The target was a MafI family immunity protein from Rhizobium.

Target sequence: MDIENRLTELIRDFGRRLPDECIREYVSLAEHNECAVALENLCTQLYEYDVVPTPGELIVIQELSDGLHQERETWDFLGRADL

Starting minibinder sequence: MSEEELRRAEEEIREARKFLRREIQELKEEIREIMDSGDIDPEIIRALIDTIDALMEFVEELGGGMNRPREELEHLREILEEML

Predicted complex (target, then binder):
């Protein structure tokens, strides 16, 4: 259970909530040793398409971000700051 | 247009999105603090609205692809206007 496999599984879980081409592109990035870029792009598109990850999905995103040494800014805007 | 120019343009847009997301989050945190405290200072509210208006102008200069930031800024502006 490595970062690439976890990230690929996570990206595919968004397959019905994001465009198919995004899913294919980000899986390709992860498979070509660009996991950090793939995760950042995923998080950006989740925001742009107003897709709110489930709490379980946010935990996985956080764990992957930590494992990839990404800053908290990569994903912390995805949690709902309710107004 | 060269590949380098395309890459730079893409990076500038990516950085602009990061900037907007950070600014919007900071605005939400400040507005939430005002709502929680009940301390409504009209000068502070107007300054926040001015900040939002400047960010909305920045969003318009970036062109398409910024619908979510625009919608969030408009929503925050409405919340602040009702505090006045």
């Amino acid at each position: 259970m490595d970062i690439e496999n976890r990230l690929t599984e996570l990206i595919r879980d968004f397959g019905r909530r994001l465009p198919d081409e995004c899913i294919r592109e980000y899986v390709s990035l992860a498979e070509h040793n660009e996991c950090a870029v793939a995760l950042e792009n995923l998080c950006t598109q989740l925001y742009e398409y107003d897709v709110v990850p489930t709490p379980g999905e946010l935990i996985v995103i956080q764990e992957l971000s930590d494992g990839l040494h990404q800053e908290r800014e990569t994903w912390d805007f995805l949690g709902r700051a309710d107004l | 247009m060269s590949e380098e120019e395309l890459r730079r343009a893409e990076e500038e847009i990516r950085e602009a999105r990061k900037f907007l997301r950070r600014e919007i989050q900071e605005l939400k945190e400040e507005i939430r603090e005002i709502m929680d405290s009940g301390d409504i200072d009209p000068e502070i509210i107007r300054a926040l609205i001015d900040t939002i208006d400047a960010l909305m102008e920045f969003v318009e200069e970036l062109g398409g692809g910024m619908n979510r930031p625009r919608e969030e800024l408009e929503h925050l502006r409405e919340i602040l206007e009702e505090m006045l």

All structures and binding effects described here were predicted by computation, and none was measured.

## Step 1: R68→F

The binder mutation R68→F was predicted to be damaging, so the starting design remained the running best. On helix 3, R68 had rested against target Y47 and D50 and formed a salt bridge with D50. Phenylalanine cannot pair with a charge, a likely cost, although the variant could not be placed reliably on the target.

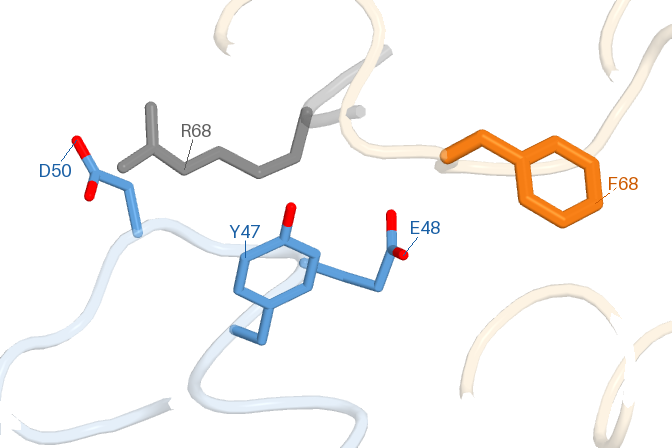
R68→F overlaid on the earlier pose near target Y47, E48 and D50, with the old side chain gray, the new one orange and target residues blue. In every panel, a dashed line is a polar contact in that particular model; the discussion ignores those that don't recur across predictions.

## Step 2: R68→E

R68→E came out behind the running best in the prediction and was dropped. Its binding geometry was uncertain, but glutamate would put a negative charge beside target D50. Both results at this position suggested that its positive charge mattered.

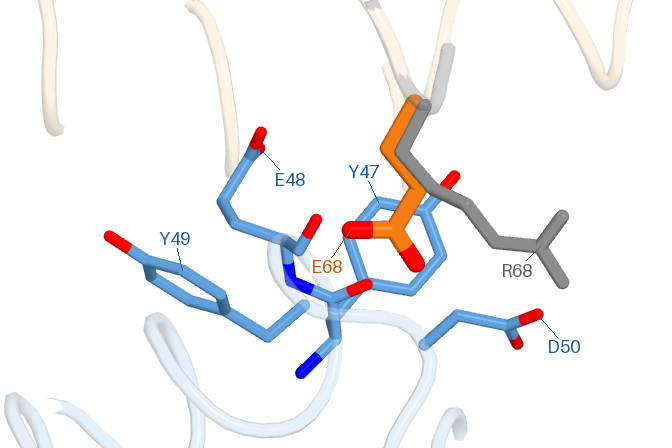
R68→E overlaid on the earlier pose, with target Y47, E48, Y49 and D50.

## Step 3: I31→E

With I31→E, the binder was predicted to bind worse, and isoleucine stayed. This helix 1 residue had made a hydrophobic contact with target L83. No dependable complex emerged for the variant, perhaps because a carboxylate is costly to shield from water beside a leucine.

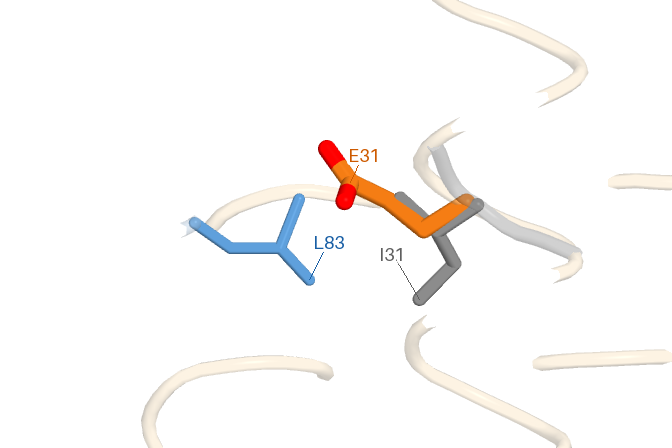
I31→E overlaid on the earlier pose beside target L83.

## Step 4: E72→V

E72→V made binding less likely, by the model, and was discarded. From helix 3, E72 had lain against target Y47 and hydrogen-bonded to it. Valine is shorter, cannot make that bond and is less suited to helices. Any of these could have contributed, but the variant's placement was too doubtful to tell.

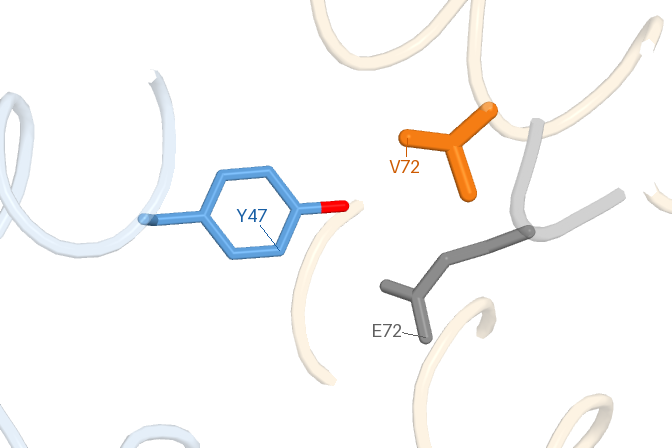
E72→V beside target Y47.

## Step 5: K28→W

The prediction put K28→W behind the running best, and it was not kept. K28, on helix 1, had leaned on target L83. A rigid indole may have fitted there less easily than a flexible lysine, though its contacts could not be established.

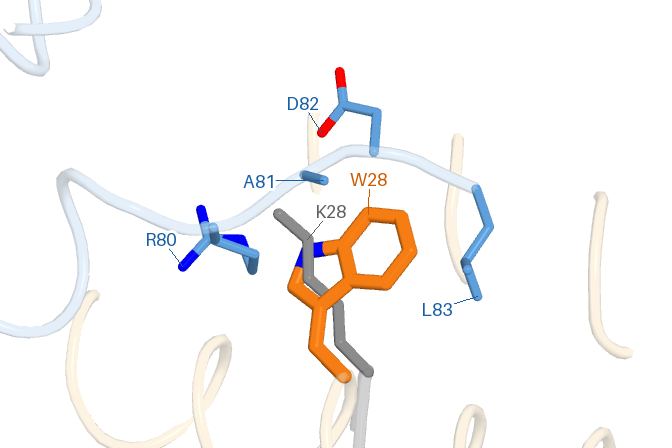
K28→W with target R80, A81, D82 and L83.

## Step 6: R17→D

R17→D was predicted to be damaging and was set aside. R17, on helix 1, had only grazed target T44 and E48, and the variant had no trustworthy binding mode. With so little contact to lose, repulsion between aspartate and target E48 was a plausible cause.

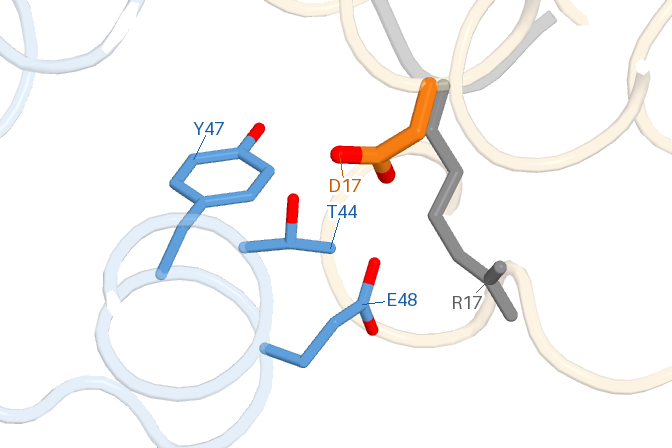
R17→D with target T44, Y47 and E48.

## Step 7: K28→I

The K28→I variant was predicted to bind worse, leaving the running best unchanged. Isoleucine might seem a natural partner for target L83, which the lysine had touched, yet the model found no convincing arrangement. Together with the tryptophan result, this suggested that lysine's charge or flexibility was worth more than added hydrophobicity.

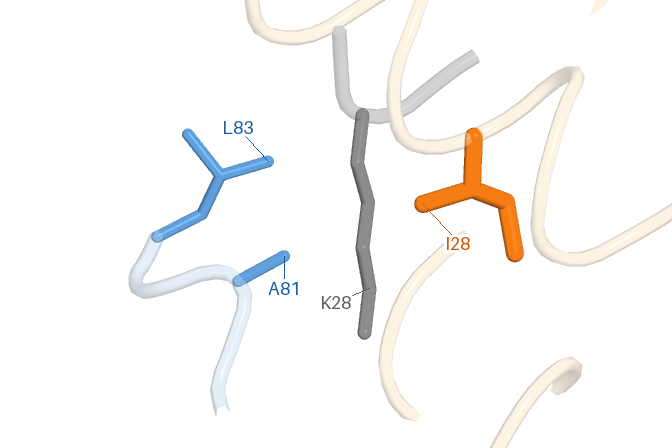
K28→I overlaid on the earlier pose, with target A81 and L83.

## Step 8: E72→Q

E72→Q came out behind in the prediction, so glutamate was retained. Glutamine has nearly the same shape and could in principle still hydrogen-bond to target Y47, but its contacts remained unresolved. Since both replacements removed the charge, the carboxylate itself may have mattered, perhaps as a stronger acceptor for the tyrosine hydroxyl.

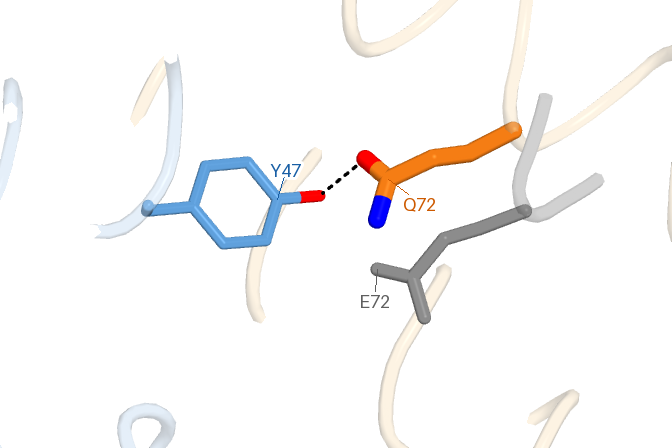
E72→Q beside target Y47.

## Step 9: I24→F

By the model, I24→F left the design less likely to bind, and it was dropped. I24, on helix 1, had only brushed target Y47. The larger ring yielded no reliable docking and may have crowded either the interface or the binder's own helices.

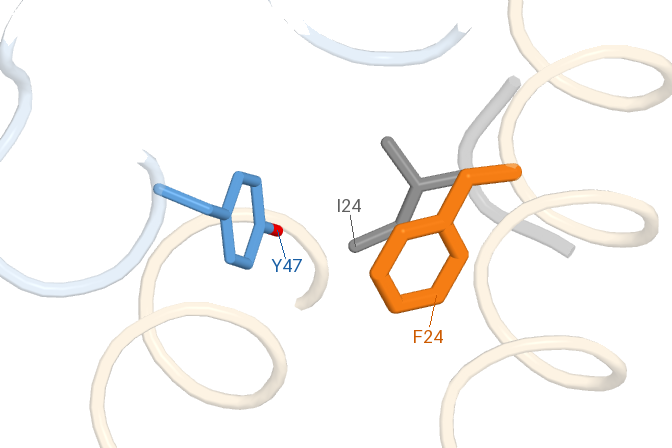
I24→F beside target Y47.

## Step 10: I79→K

I79→K was predicted to be tolerated, about level with the running best, and was not adopted. On helix 3, I79 had contacted target L83. Lysine's long hydrocarbon stem might have substituted for it, but the modelled complex was too uncertain to show this.

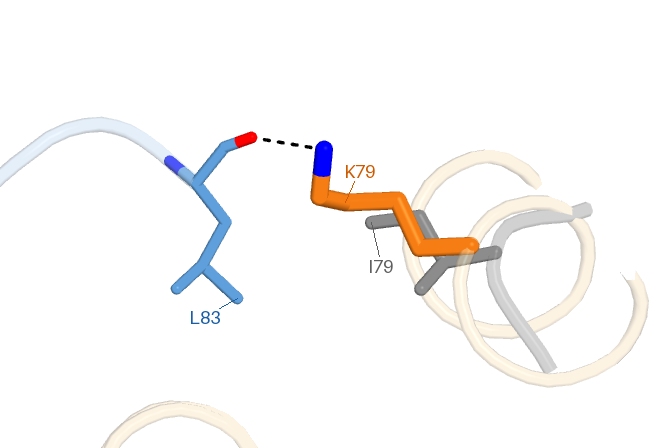
I79→K beside target L83.

## Step 11: R21→W

R21→W was predicted to be damaging and was not carried forward. From helix 1, R21 had lain against target Y47 and F77. Arginine suits aromatic neighbours because its flat, positive tip can stack on a ring. Tryptophan may have lacked the charge or reach for this site, although its own position was unclear.

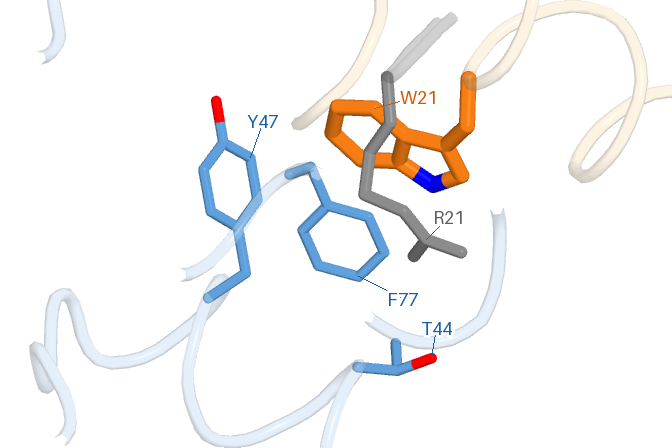
R21→W with target T44, Y47 and F77.

## Step 12: K18→R

K18→R was predicted to be advantageous and gave a new running best. On helix 1, lysine had formed a salt bridge with target E40. Arginine kept the bridge and also packed against that glutamate, probably helped by its broader charged group. Elsewhere, binder R14 gained contact with target V37, and binder R68 made a backbone hydrogen bond to target E48.

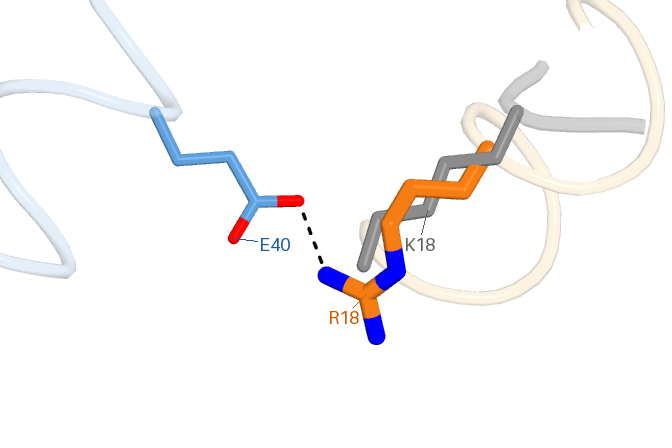
K18→R beside target E40.

## Step 13: R17→Y

R17→Y came out far ahead in the prediction and joined K18→R in the running best. Before the mutation, R17 had rested on target T44. Tyrosine spread across target T44, Y47 and E48 and hydrogen-bonded to E48. A broad ring with a polar tip probably suited this partly aromatic, partly polar surface.

Binder R14 also exchanged its contact with target V37 for a hydrogen bond to target N41. The gain came even though binder R21 lost a hydrogen bond to target T44 and binder E10 came near the similarly charged target E25.

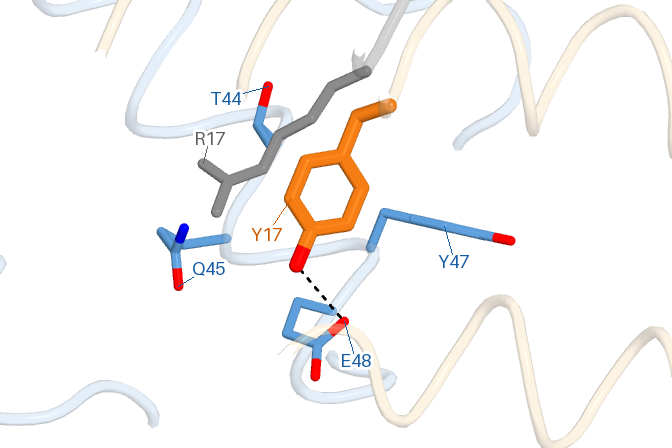
R17→Y with target T44, Q45, Y47 and E48.

## Step 14: M66→F

With M66→F added, the design was predicted to bind better and became the running best. This binder loop position made only glancing contact with target E48, as either methionine or phenylalanine, so the contacts did not explain the gain. The ring may have steadied the loop leading into helix 3.

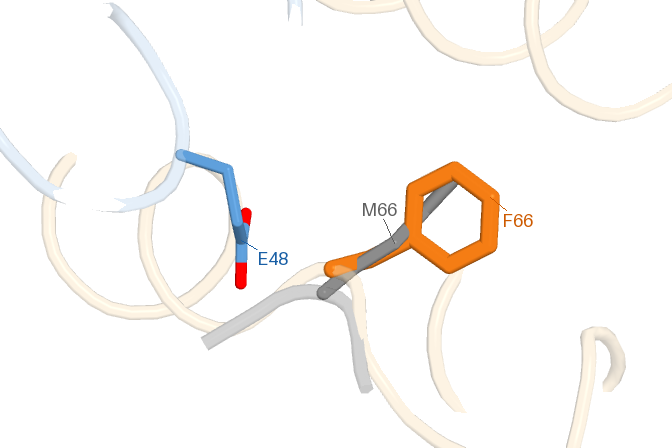
M66→F beside target E48.

## Step 15: Q25→W

Q25→W fell behind the running best in the prediction and was discarded. On helix 1, glutamine's hydrogen bond to target R80 gave way to tryptophan packing against that residue. Binder R21 and R68 gained hydrogen bonds to the target backbone at E73 and Y47, respectively. However, binder R14 lost its bond to target N41, while binder Y17 and M35 lost their packing against target E48 and L83. The bulky ring may have shifted helix 1 along much of its length.

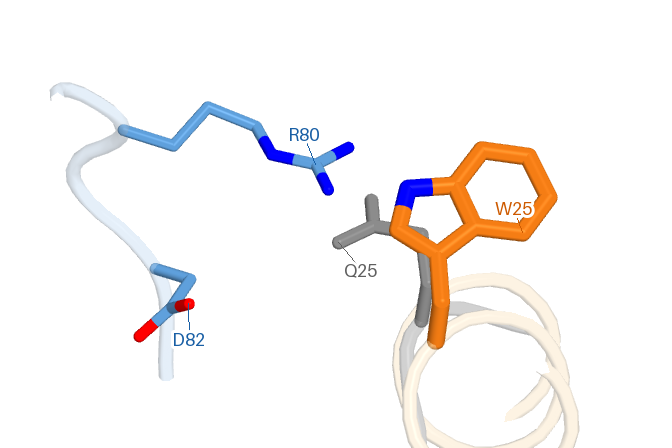
Q25→W with target R80 and D82.

## Step 16: L76→P

L76→P was predicted to be damaging, and leucine stayed. Both residues contacted target L83, but proline lacks the backbone NH that a helix needs and probably distorted helix 3. Consistent with that, neighbouring binder H75 lost its hydrogen bond to the backbone of target L83, and binder K28 and M35 stopped packing against target D82 and L83. New salt bridges from binder R7 and R14 to target E34 and E40 did not compensate, nor did contact between binder I79 and target L83.

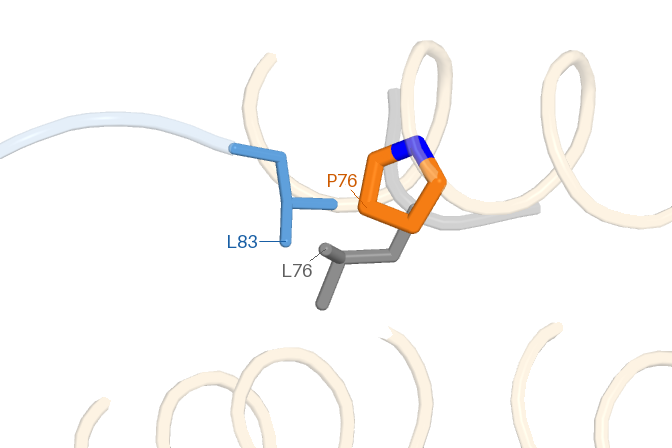
L76→P beside target L83.

## Step 17: Y17→R

The reversion Y17→R was predicted to bind far worse, so tyrosine was kept. Arginine still touched target T44 and formed a salt bridge with target E48, but gave up the ring's packing against Y47 and E48. The hydrogen bond from binder R14 to target N41 also disappeared, as did the packing of binder K28 against target D82. Added contacts from binder R18 and Q25 to target E40 and F77 did not make up the difference. Covering this patch appeared to matter more than matching its charge.

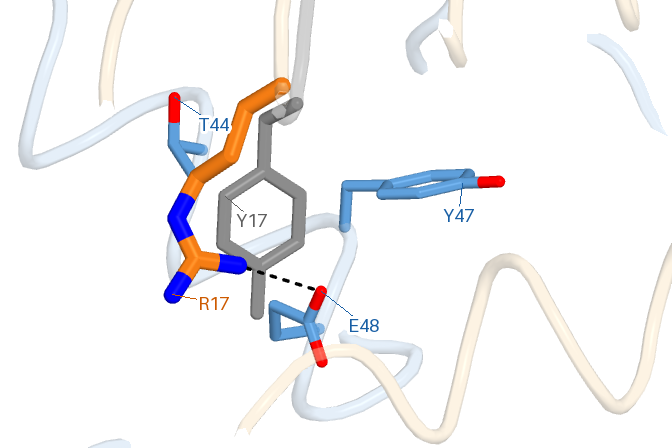
Y17→R with target T44, Y47 and E48.

## Step 18: R7→W

R7→W came out about even in the prediction and was not adopted. Early in helix 1, R7 had no consistent partner on the target. Tryptophan only skimmed target E34, while binder M35 lost contact with target L83. The position seemed too peripheral for a large side chain to help.

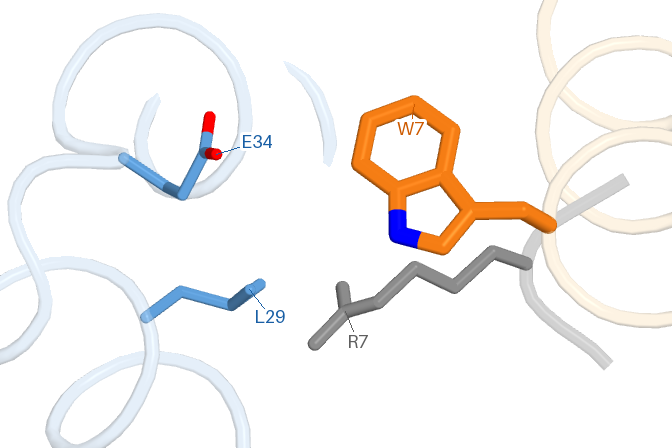
R7→W with target L29 and E34.

## The final design and what the predictions favored

The best design overall carried R17→Y/K18→R/M66→F. It was predicted to bind far better than the start, and its interface was modelled with confidence.

Final sequence: MSEEELRRAEEEIREAYRFLRREIQELKEEIREIMDSGDIDPEIIRALIDTIDALMEFVEELGGGFNRPREELEHLREILEEML

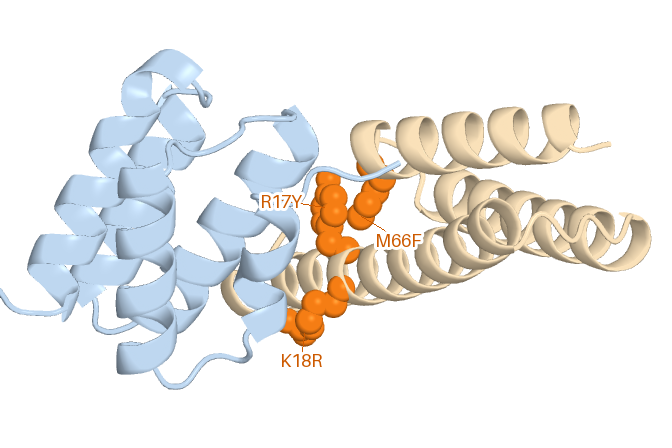
The whole final complex, with the target pale blue, the binder pale orange and the side chains that differ from the start as orange spheres.

The predictions favored a binder that surrounded target Y47. Tyrosine at binder position 17 had the strongest support, covering target T44, Y47 and E48. Binder R21, R68, P69 and E72 completed the surroundings of that ring, with glutamate preferred at 72 even over glutamine. Phenylalanine was favored at binder position 66, for reasons the contacts left open.

Around this centre, the modelled interface paired positive binder side chains with target acids: R18 with E40, R68 with D50, K28 with D82 and the untested R22 with E73. Binder R14 and Q25 supplied hydrogen bonds to target N41 and R80. Target L83 sat against the hydrophobic binder residues I31, M35 and L76, with binder H75 holding its backbone.

The predictions argued against acids at binder positions 17, 31 and 68, large aromatics at 21, 24, 25, 28 and 68, isoleucine at 28, and proline at 76. Many of those variants lacked a reliable structure, so the reasons were less certain than the outcomes. Binder positions 7 and 79 each tolerated the one substitution tried, without a predicted gain.